Q: What is the target?

A: It is a FeoA domain-containing protein from Proteinivoraceae, possibly just one domain of it, and the binder is a nanobody. All structures and outcomes here are computed, with no experiment behind them.

Q: The target sequence is MFLSDCKRGDKVEIVDITDNWGRTVVIPFGIVKGSKVICQAVIPNGPVVIKKGQGTIALGYPLASKILVKRRWG

The starting nanobody is QVKLEESGGGSVQTGGSLRLTCAASGRGVTITAMGWFRQAPGKEREFVSGINFLLNKIGYADSVKGRFTISRDNAKNTVDLQMNSLKPEDTAIYYCAAVAARYSGGILAIEMYWGQGTQVTVSS

The two are predicted to dock like this:
Amino acid sequence: MFLSDCKRGDKVEIVDITDNWGRTVVIPFGIVKGSKVICQAVIPNGPVVIKKGQGTIALGYPLASKILVKRRWG
Amino acid sequence: QVKLEESGGGSVQTGGSLRLTCAASGRGVTITAMGWFRQAPGKEREFVSGINFLLNKIGYADSVKGRFTISRDNAKNTVDLQMNSLKPEDTAIYYCAAVAARYSGGILAIEMYWGQGTQVTVSS
């Protein structure tokens, strides 16, 4: 599923960033394959707010819709 | 909010050159990357070239490598795309794109912005 498809409370791991541009854009913020995040807020067709470590990041829909994730246990 | 101003499009014959320019502006944001996409009639928008300002990295689509050169002004949020050895296949609307980061209220917001596009036409 894409990060834009997650729901509040979902614990996910980034599997791939399907857009080369998008991958380059989010790397400086630590959003890479293997990153573990918690979805805190999802606005339909809007931004996705994630918690990564102690930081909170809001990703706009064009970026969030290109980030492939899988649910994780813990 | 971020505003993008594009210029430099037009018509040229095969083998010619054009230079596109894009300037990004916005209050309270840091522009972290800028680049160019293009869309030909009946086709999907595709990545052409981009610069990541934080990583200091440049990327090109395979179809334009060796012919196009992207550069930035170190003091400004502007990028130029020098397009050499143009082919009819390069005909498209070229869109500037920018990524802006804003930190407010403990949240880092990262959003992408698009220009209105500029037409590039390469004739035989």

Where do they meet?

A: Numbering sequentially along each chain, without an antibody scheme, target Trp21 lies against binder Ala33, Phe37, Phe47, Val99 and Met112. CDR2 meets target Thr24, Pro28 and Phe29. In CDR3, Leu108 and Ile110 form backbone hydrogen bonds with target Thr56, Ala58 and Gly60.

Q: What happens with binder Ala33 to Ser, Leu54 to Arg and Leu55 to Thr?

A: Predicted affinity falls sharply, and the mutant cannot be placed reliably. Ala33 originally touches target Trp21, and the leucines cover target Pro28 and Phe29. Polar replacements probably suit these nonpolar surfaces poorly, though no substitution is isolated.

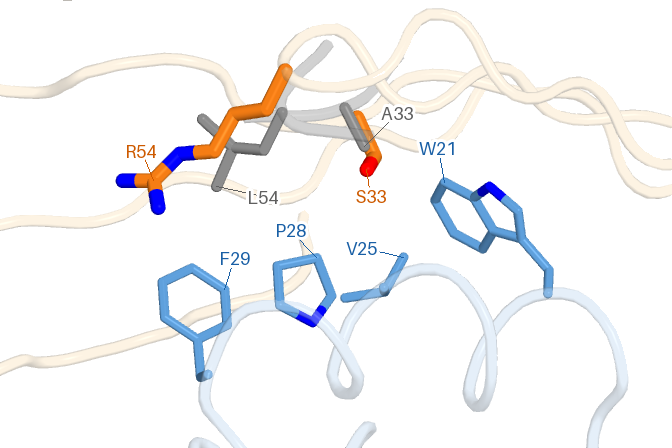
Ala33 to Ser and Leu54 to Arg near target Trp21, Pro28 and Phe29, with old side chains gray, new ones orange and target residues blue. Here and below, any dashes link polar atoms that lie close in one sampled model; the text follows the consensus of the predictions, so the two can differ.

Q: What about Val29 to Phe, Ala109 to Tyr and Glu111 to Tyr?

A: This mutant comes out ahead in the prediction and becomes the current lead. Tyr109 rests on target Ala58 and Tyr111 on target Pro47, Leu59 and Gly60, where their predecessors hardly reach. Binder residue 29 has no steady contact either way, and Ile110 loses target Leu63.

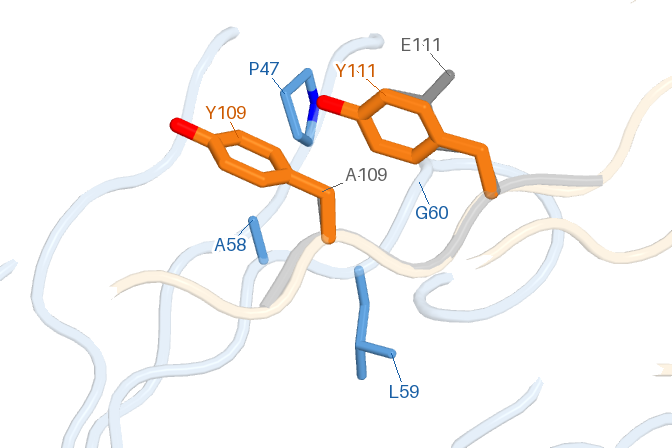
Glu111 to Tyr and Ala109 to Tyr beside target Pro47, Ala58, Leu59 and Gly60.

Q: And Gly50 to Ala?

A: Computed binding goes far down. Glycine only grazes target Trp21, whereas alanine presses against it, and Tyr111 loses target Leu59. Even a methyl group may crowd the tryptophan.

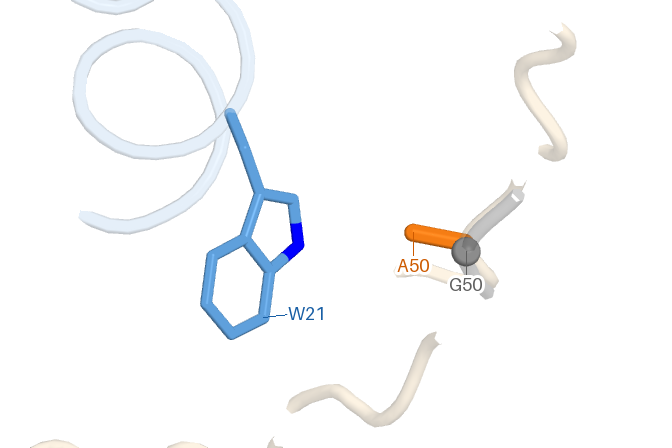
Gly50 to Ala beside target Trp21.

Q: Val99 to Arg, Ile107 to Phe and Tyr111 to Arg?

A: A much weaker binder is expected, with no dependable arrangement of the complex. Val99 normally contacts target Trp21 and Val25, Ile107 target Thr56 and Ala58, and Tyr111 the patch around target Pro47. Burying a charge at 99 is one possible cause.

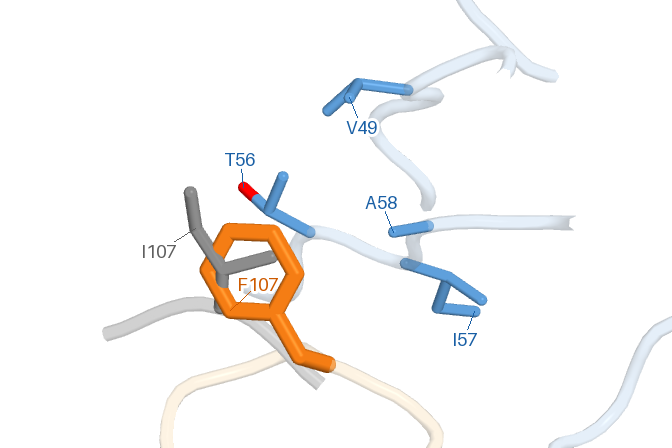
Ile107 to Phe near target Thr56 and Ala58.

Q: How does Tyr111 to Trp fare?

A: Predicted affinity is about level, so Tyr111 stays. Either ring covers target Pro47, Leu59 and Gly60, and a new contact between Met112 and target Pro62 brings no evident benefit.

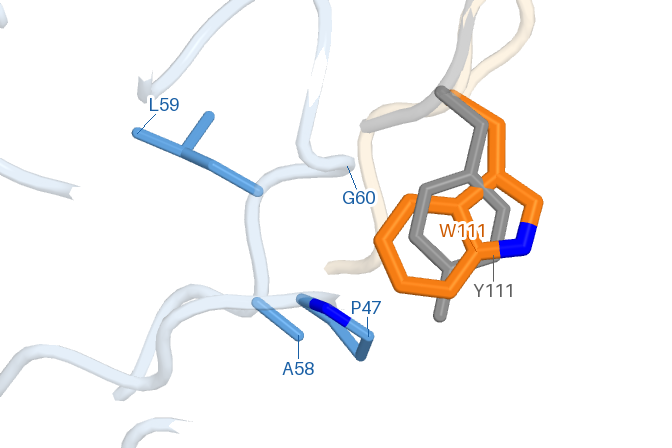
Tyr111 to Trp against target Pro47, Leu59 and Gly60.

Q: Ile110 to Asp?

A: It comes out far behind in the prediction, with no trustworthy placement. Isoleucine sits among target Phe29, Ile57 and Leu59, a greasy cluster where a carboxylate is probably costly to bury.

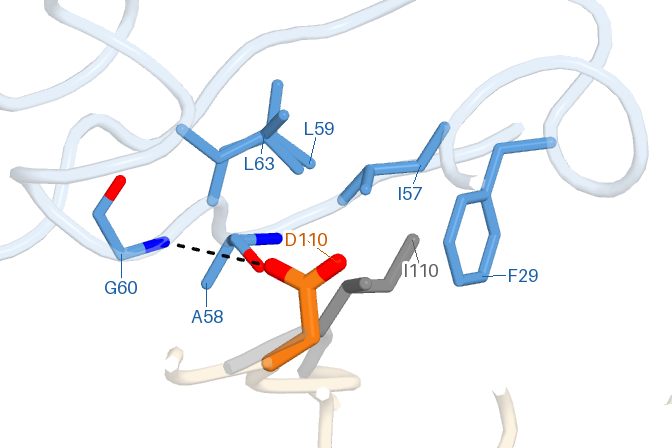
Ile110 to Asp among target Phe29, Ile57 and Leu59.

Q: What of Asn52 to Thr, Ile110 to Leu and Tyr111 to Gly?

A: Computed binding goes down. Thr52 touches target Thr24 and Val25 but lacks asparagine's hydrogen bond to the Thr24 backbone. Leu110 trades target Ile57 for Leu63, and Gly111 gives up the ring's contacts. Their separate effects are unclear.

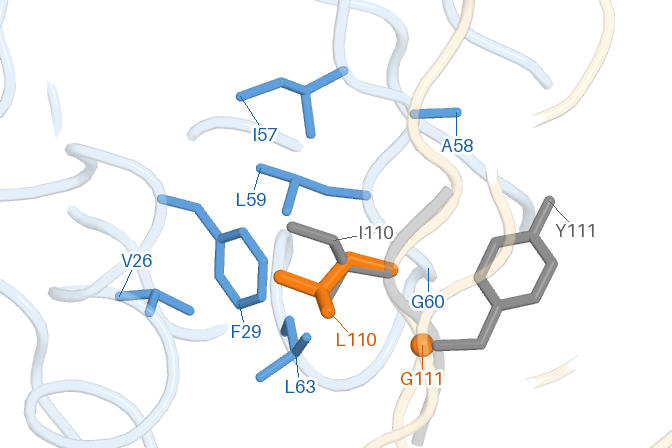
Ile110 to Leu and Tyr111 to Gly near target Ile57, Leu59, Gly60 and Leu63.

Q: Ala101 to Tyr, Leu108 to Ile and Tyr109 to Phe?

A: Predicted affinity falls steeply. Tyr101 leans on target Phe29, which alanine only brushes, while positions 108 and 109 keep their partners. Asn52 loses its packing against target Thr24, and Tyr111 loses target Leu59, so the new shapes may shift the fit.

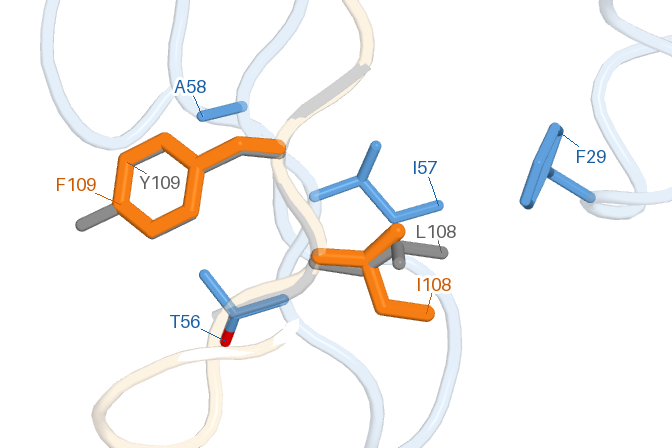
Leu108 to Ile and Tyr109 to Phe near target Phe29, Thr56 and Ala58.

Q: And Leu108 to Trp?

A: This is expected to be a far weaker binder. Tryptophan keeps leucine's contacts and adds target Ile57, but Ile107 loses target Ala58 and Asn52 sits less snugly on target Thr24. The larger ring may displace other parts of the interface.

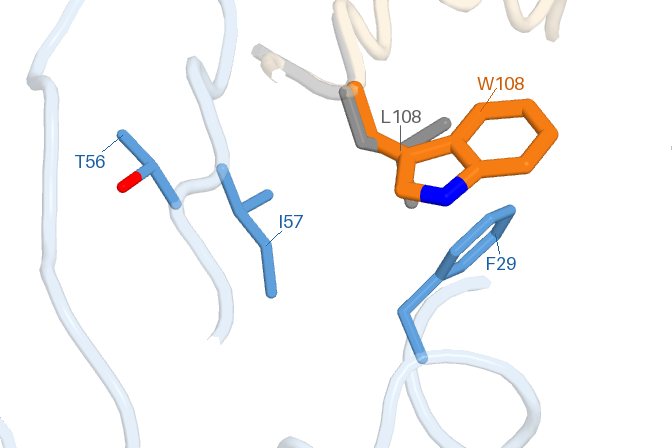
Leu108 to Trp beside target Phe29, Thr56 and Ile57.

Q: Binder Phe29 to Thr, with Ile110 to Leu and Tyr111 to Ser?

A: The prediction puts it far behind. Ser111 abandons the patch around target Pro47, Leu110 keeps isoleucine's partners, and binder residue 29 still has no steady contact. The contacts do not single out a cause.

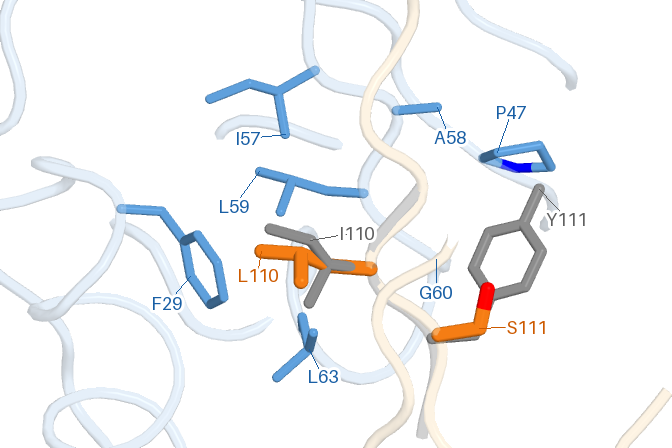
Ile110 to Leu and Tyr111 to Ser near target Phe29, Pro47, Ile57 and Leu59.

Q: What does Tyr111 to Glu do?

A: Predicted affinity rises, making this the current lead. The restored glutamate merely skims target Gly60 and loses the ring's packing, so contacts do not explain the rise. The earlier gain apparently comes from binder Phe29, Tyr109 or both, and both remain.

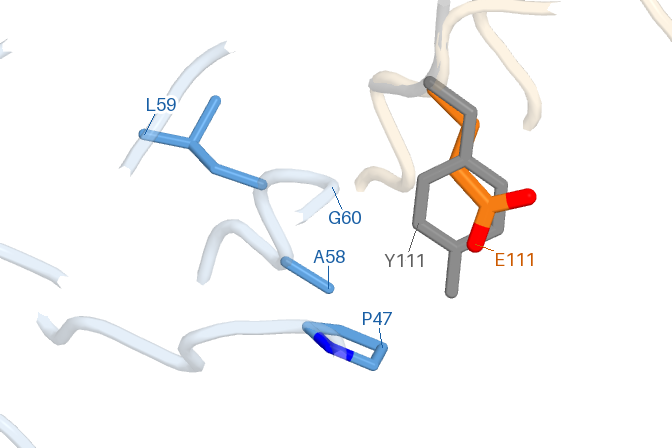
Tyr111 to Glu near target Pro47, Leu59 and Gly60.

Q: Val99 to Leu?

A: Computed binding goes down sharply. Leucine keeps target Val25, which Ala33 now also touches, but loses target Trp21. Valine's compact shape seems to fit better between them.

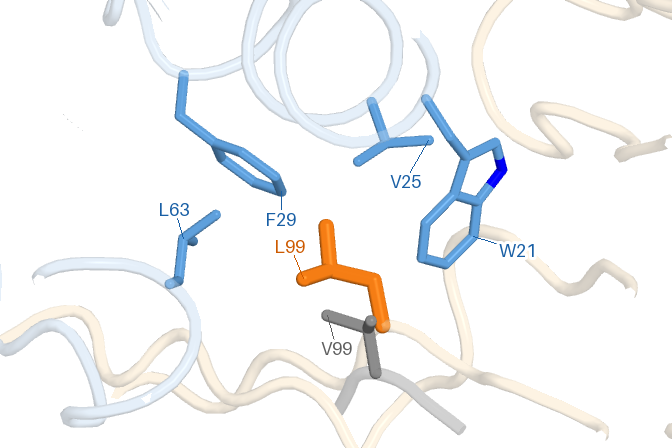
Val99 to Leu near target Trp21 and Val25.

Q: How about Ala33 to Gly, Ala101 to Ser and Ile110 to Leu?

A: Much weaker binding is expected. Gly33 nearly loses target Trp21, Leu110 loses target Ile57, and Ser101, like alanine, scarcely meets target Phe29. Thinner nonpolar packing may be responsible.

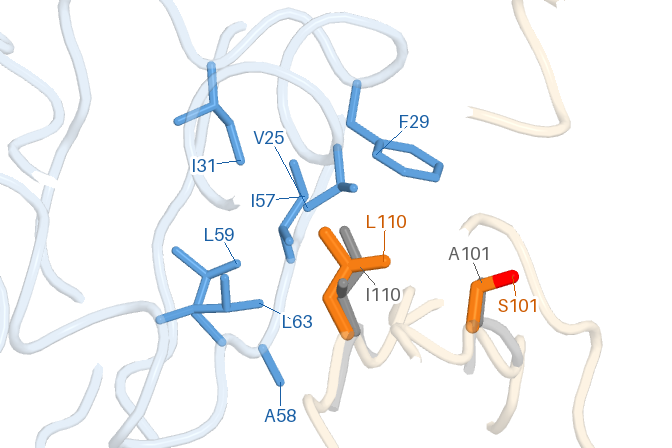
Ile110 to Leu and Ala101 to Ser near target Phe29, Ile57 and Leu59.

Q: Asn52 to Tyr?

A: Computed binding goes up, and Tyr52 joins the current lead. It exchanges the hydrogen bond to target Thr24 for packing across target Trp21, Thr24 and Val25. Binder Thr32 and Ala101 also settle against target Phe29, and Leu55 against target Ile27. Broader coverage of the helix probably outweighs the lost bond.

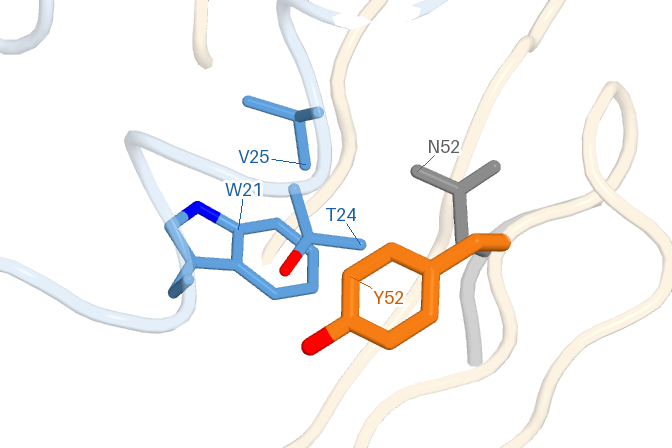
Asn52 to Tyr against target Trp21, Thr24 and Val25.

Q: And Val99 to Trp?

A: It comes out behind in the prediction. Tryptophan retains target Trp21 and Val25 and reaches target Leu63, but Ile110 loses its backbone hydrogen bond with target Gly60. The bulk may pry that pairing open.

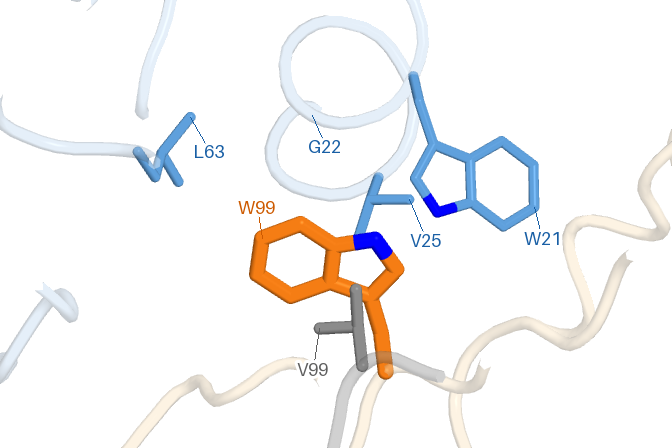
Val99 to Trp among target Trp21, Val25 and Leu63.

Q: Tyr52 to Arg?

A: Predicted affinity falls a long way. Arginine recovers the hydrogen bond to target Thr24 but loses target Trp21 and Val25, while Leu55 leaves target Ile27. Again, aromatic packing appears to be worth more than that bond.

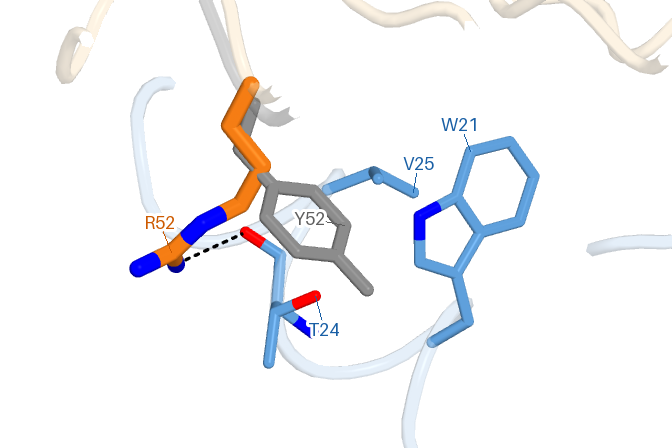
Tyr52 to Arg beside target Trp21, Thr24 and Val25.

Q: What about Leu54 to Phe?

A: Computed binding is essentially unchanged, and Leu54 stays. Both side chains cover target Pro28 and Phe29, suggesting that either nonpolar shape serves.

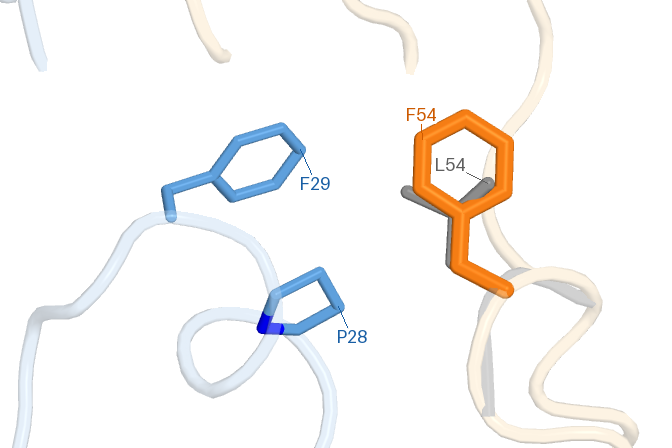
Leu54 to Phe against target Pro28 and Phe29.

Q: Tyr52 to Asn, Tyr109 to Ala and Met112 to Gln?

A: This mutant lands far behind in the prediction. Asn52 regains its hydrogen bond but gives up target Trp21 and Val25, Ala109 hardly reaches target Ala58, and Thr32 and Ala101 lose target Phe29. Gln112 stays on target Trp21 and adds a hydrogen bond, which evidently cannot rescue the combination.

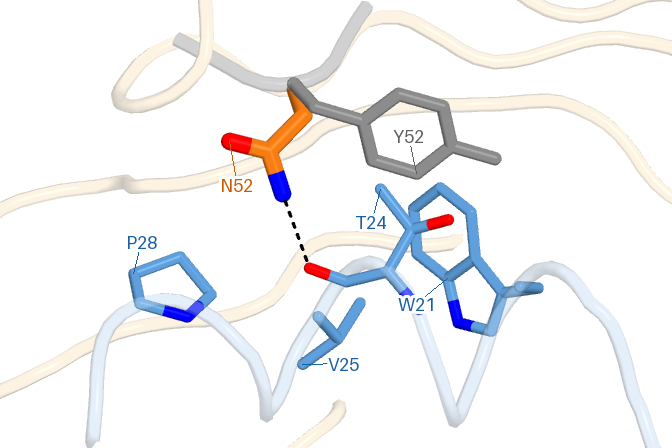
Tyr52 to Asn near target Trp21, Thr24 and Val25.

Q: Gly50 to Leu, Ala101 to Ile and Tyr109 to Asn?

A: It is expected to be a much weaker binder, and its position on the target is uncertain. The replaced residues adjoin target Trp21, Phe29 and Ala58, respectively. Crowding at 50 would fit the alanine result, but any of the three could contribute.

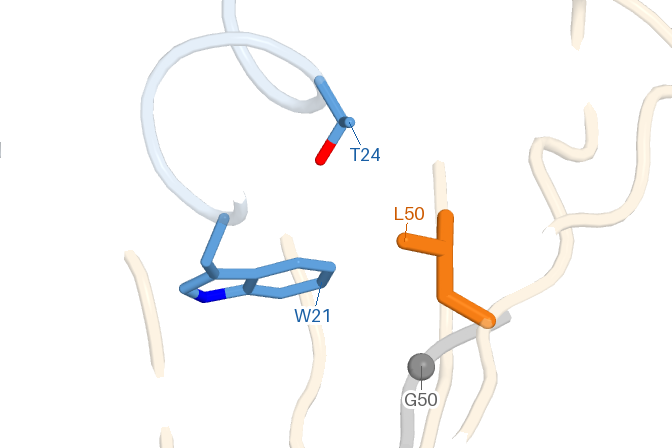
Gly50 to Leu near target Trp21 and Thr24.

Q: Which design is best overall?

A: The one carrying Val29 to Phe, Asn52 to Tyr and Ala109 to Tyr. It comes out far ahead of the start in the prediction, with a confidently modelled interface.

Its sequence is QVKLEESGGGSVQTGGSLRLTCAASGRGFTITAMGWFRQAPGKEREFVSGIYFLLNKIGYADSVKGRFTISRDNAKNTVDLQMNSLKPEDTAIYYCAAVAARYSGGILYIEMYWGQGTQVTVSS

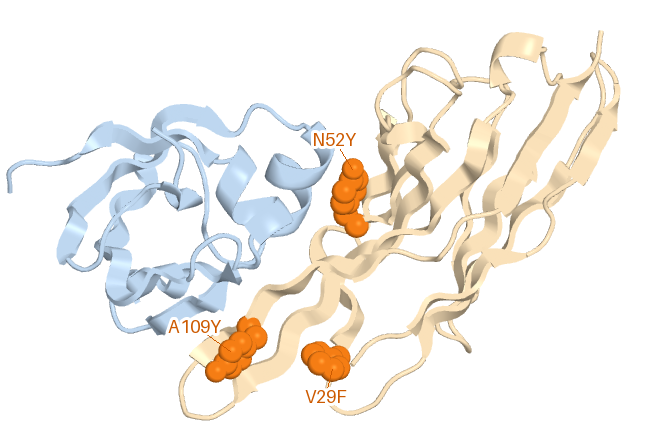
The final complex, with the target pale blue, the binder pale orange and side chains that differ from the start as orange spheres.

Q: What does this target want from a binder?

A: The predictions favor closely fitted nonpolar packing. Around target Trp21 and Val25, that means tyrosine at binder position 52, compact Val99 and tiny Gly50, supported by Ala33, Phe37, Phe47 and Met112. Target Pro28 and Phe29 accept leucine or phenylalanine at binder 54, beside Leu55. Along the target strand, the predictions favor backbone pairing through Leu108 and Ile110, with Tyr109 over target Ala58, although its benefit is not separated from that of binder Phe29. At binder 111, glutamate does better than tyrosine despite touching less.

They disfavor charge at 110, arginine at 52 and extra bulk at 50, 99 or 108, even where the larger side chain adds contacts.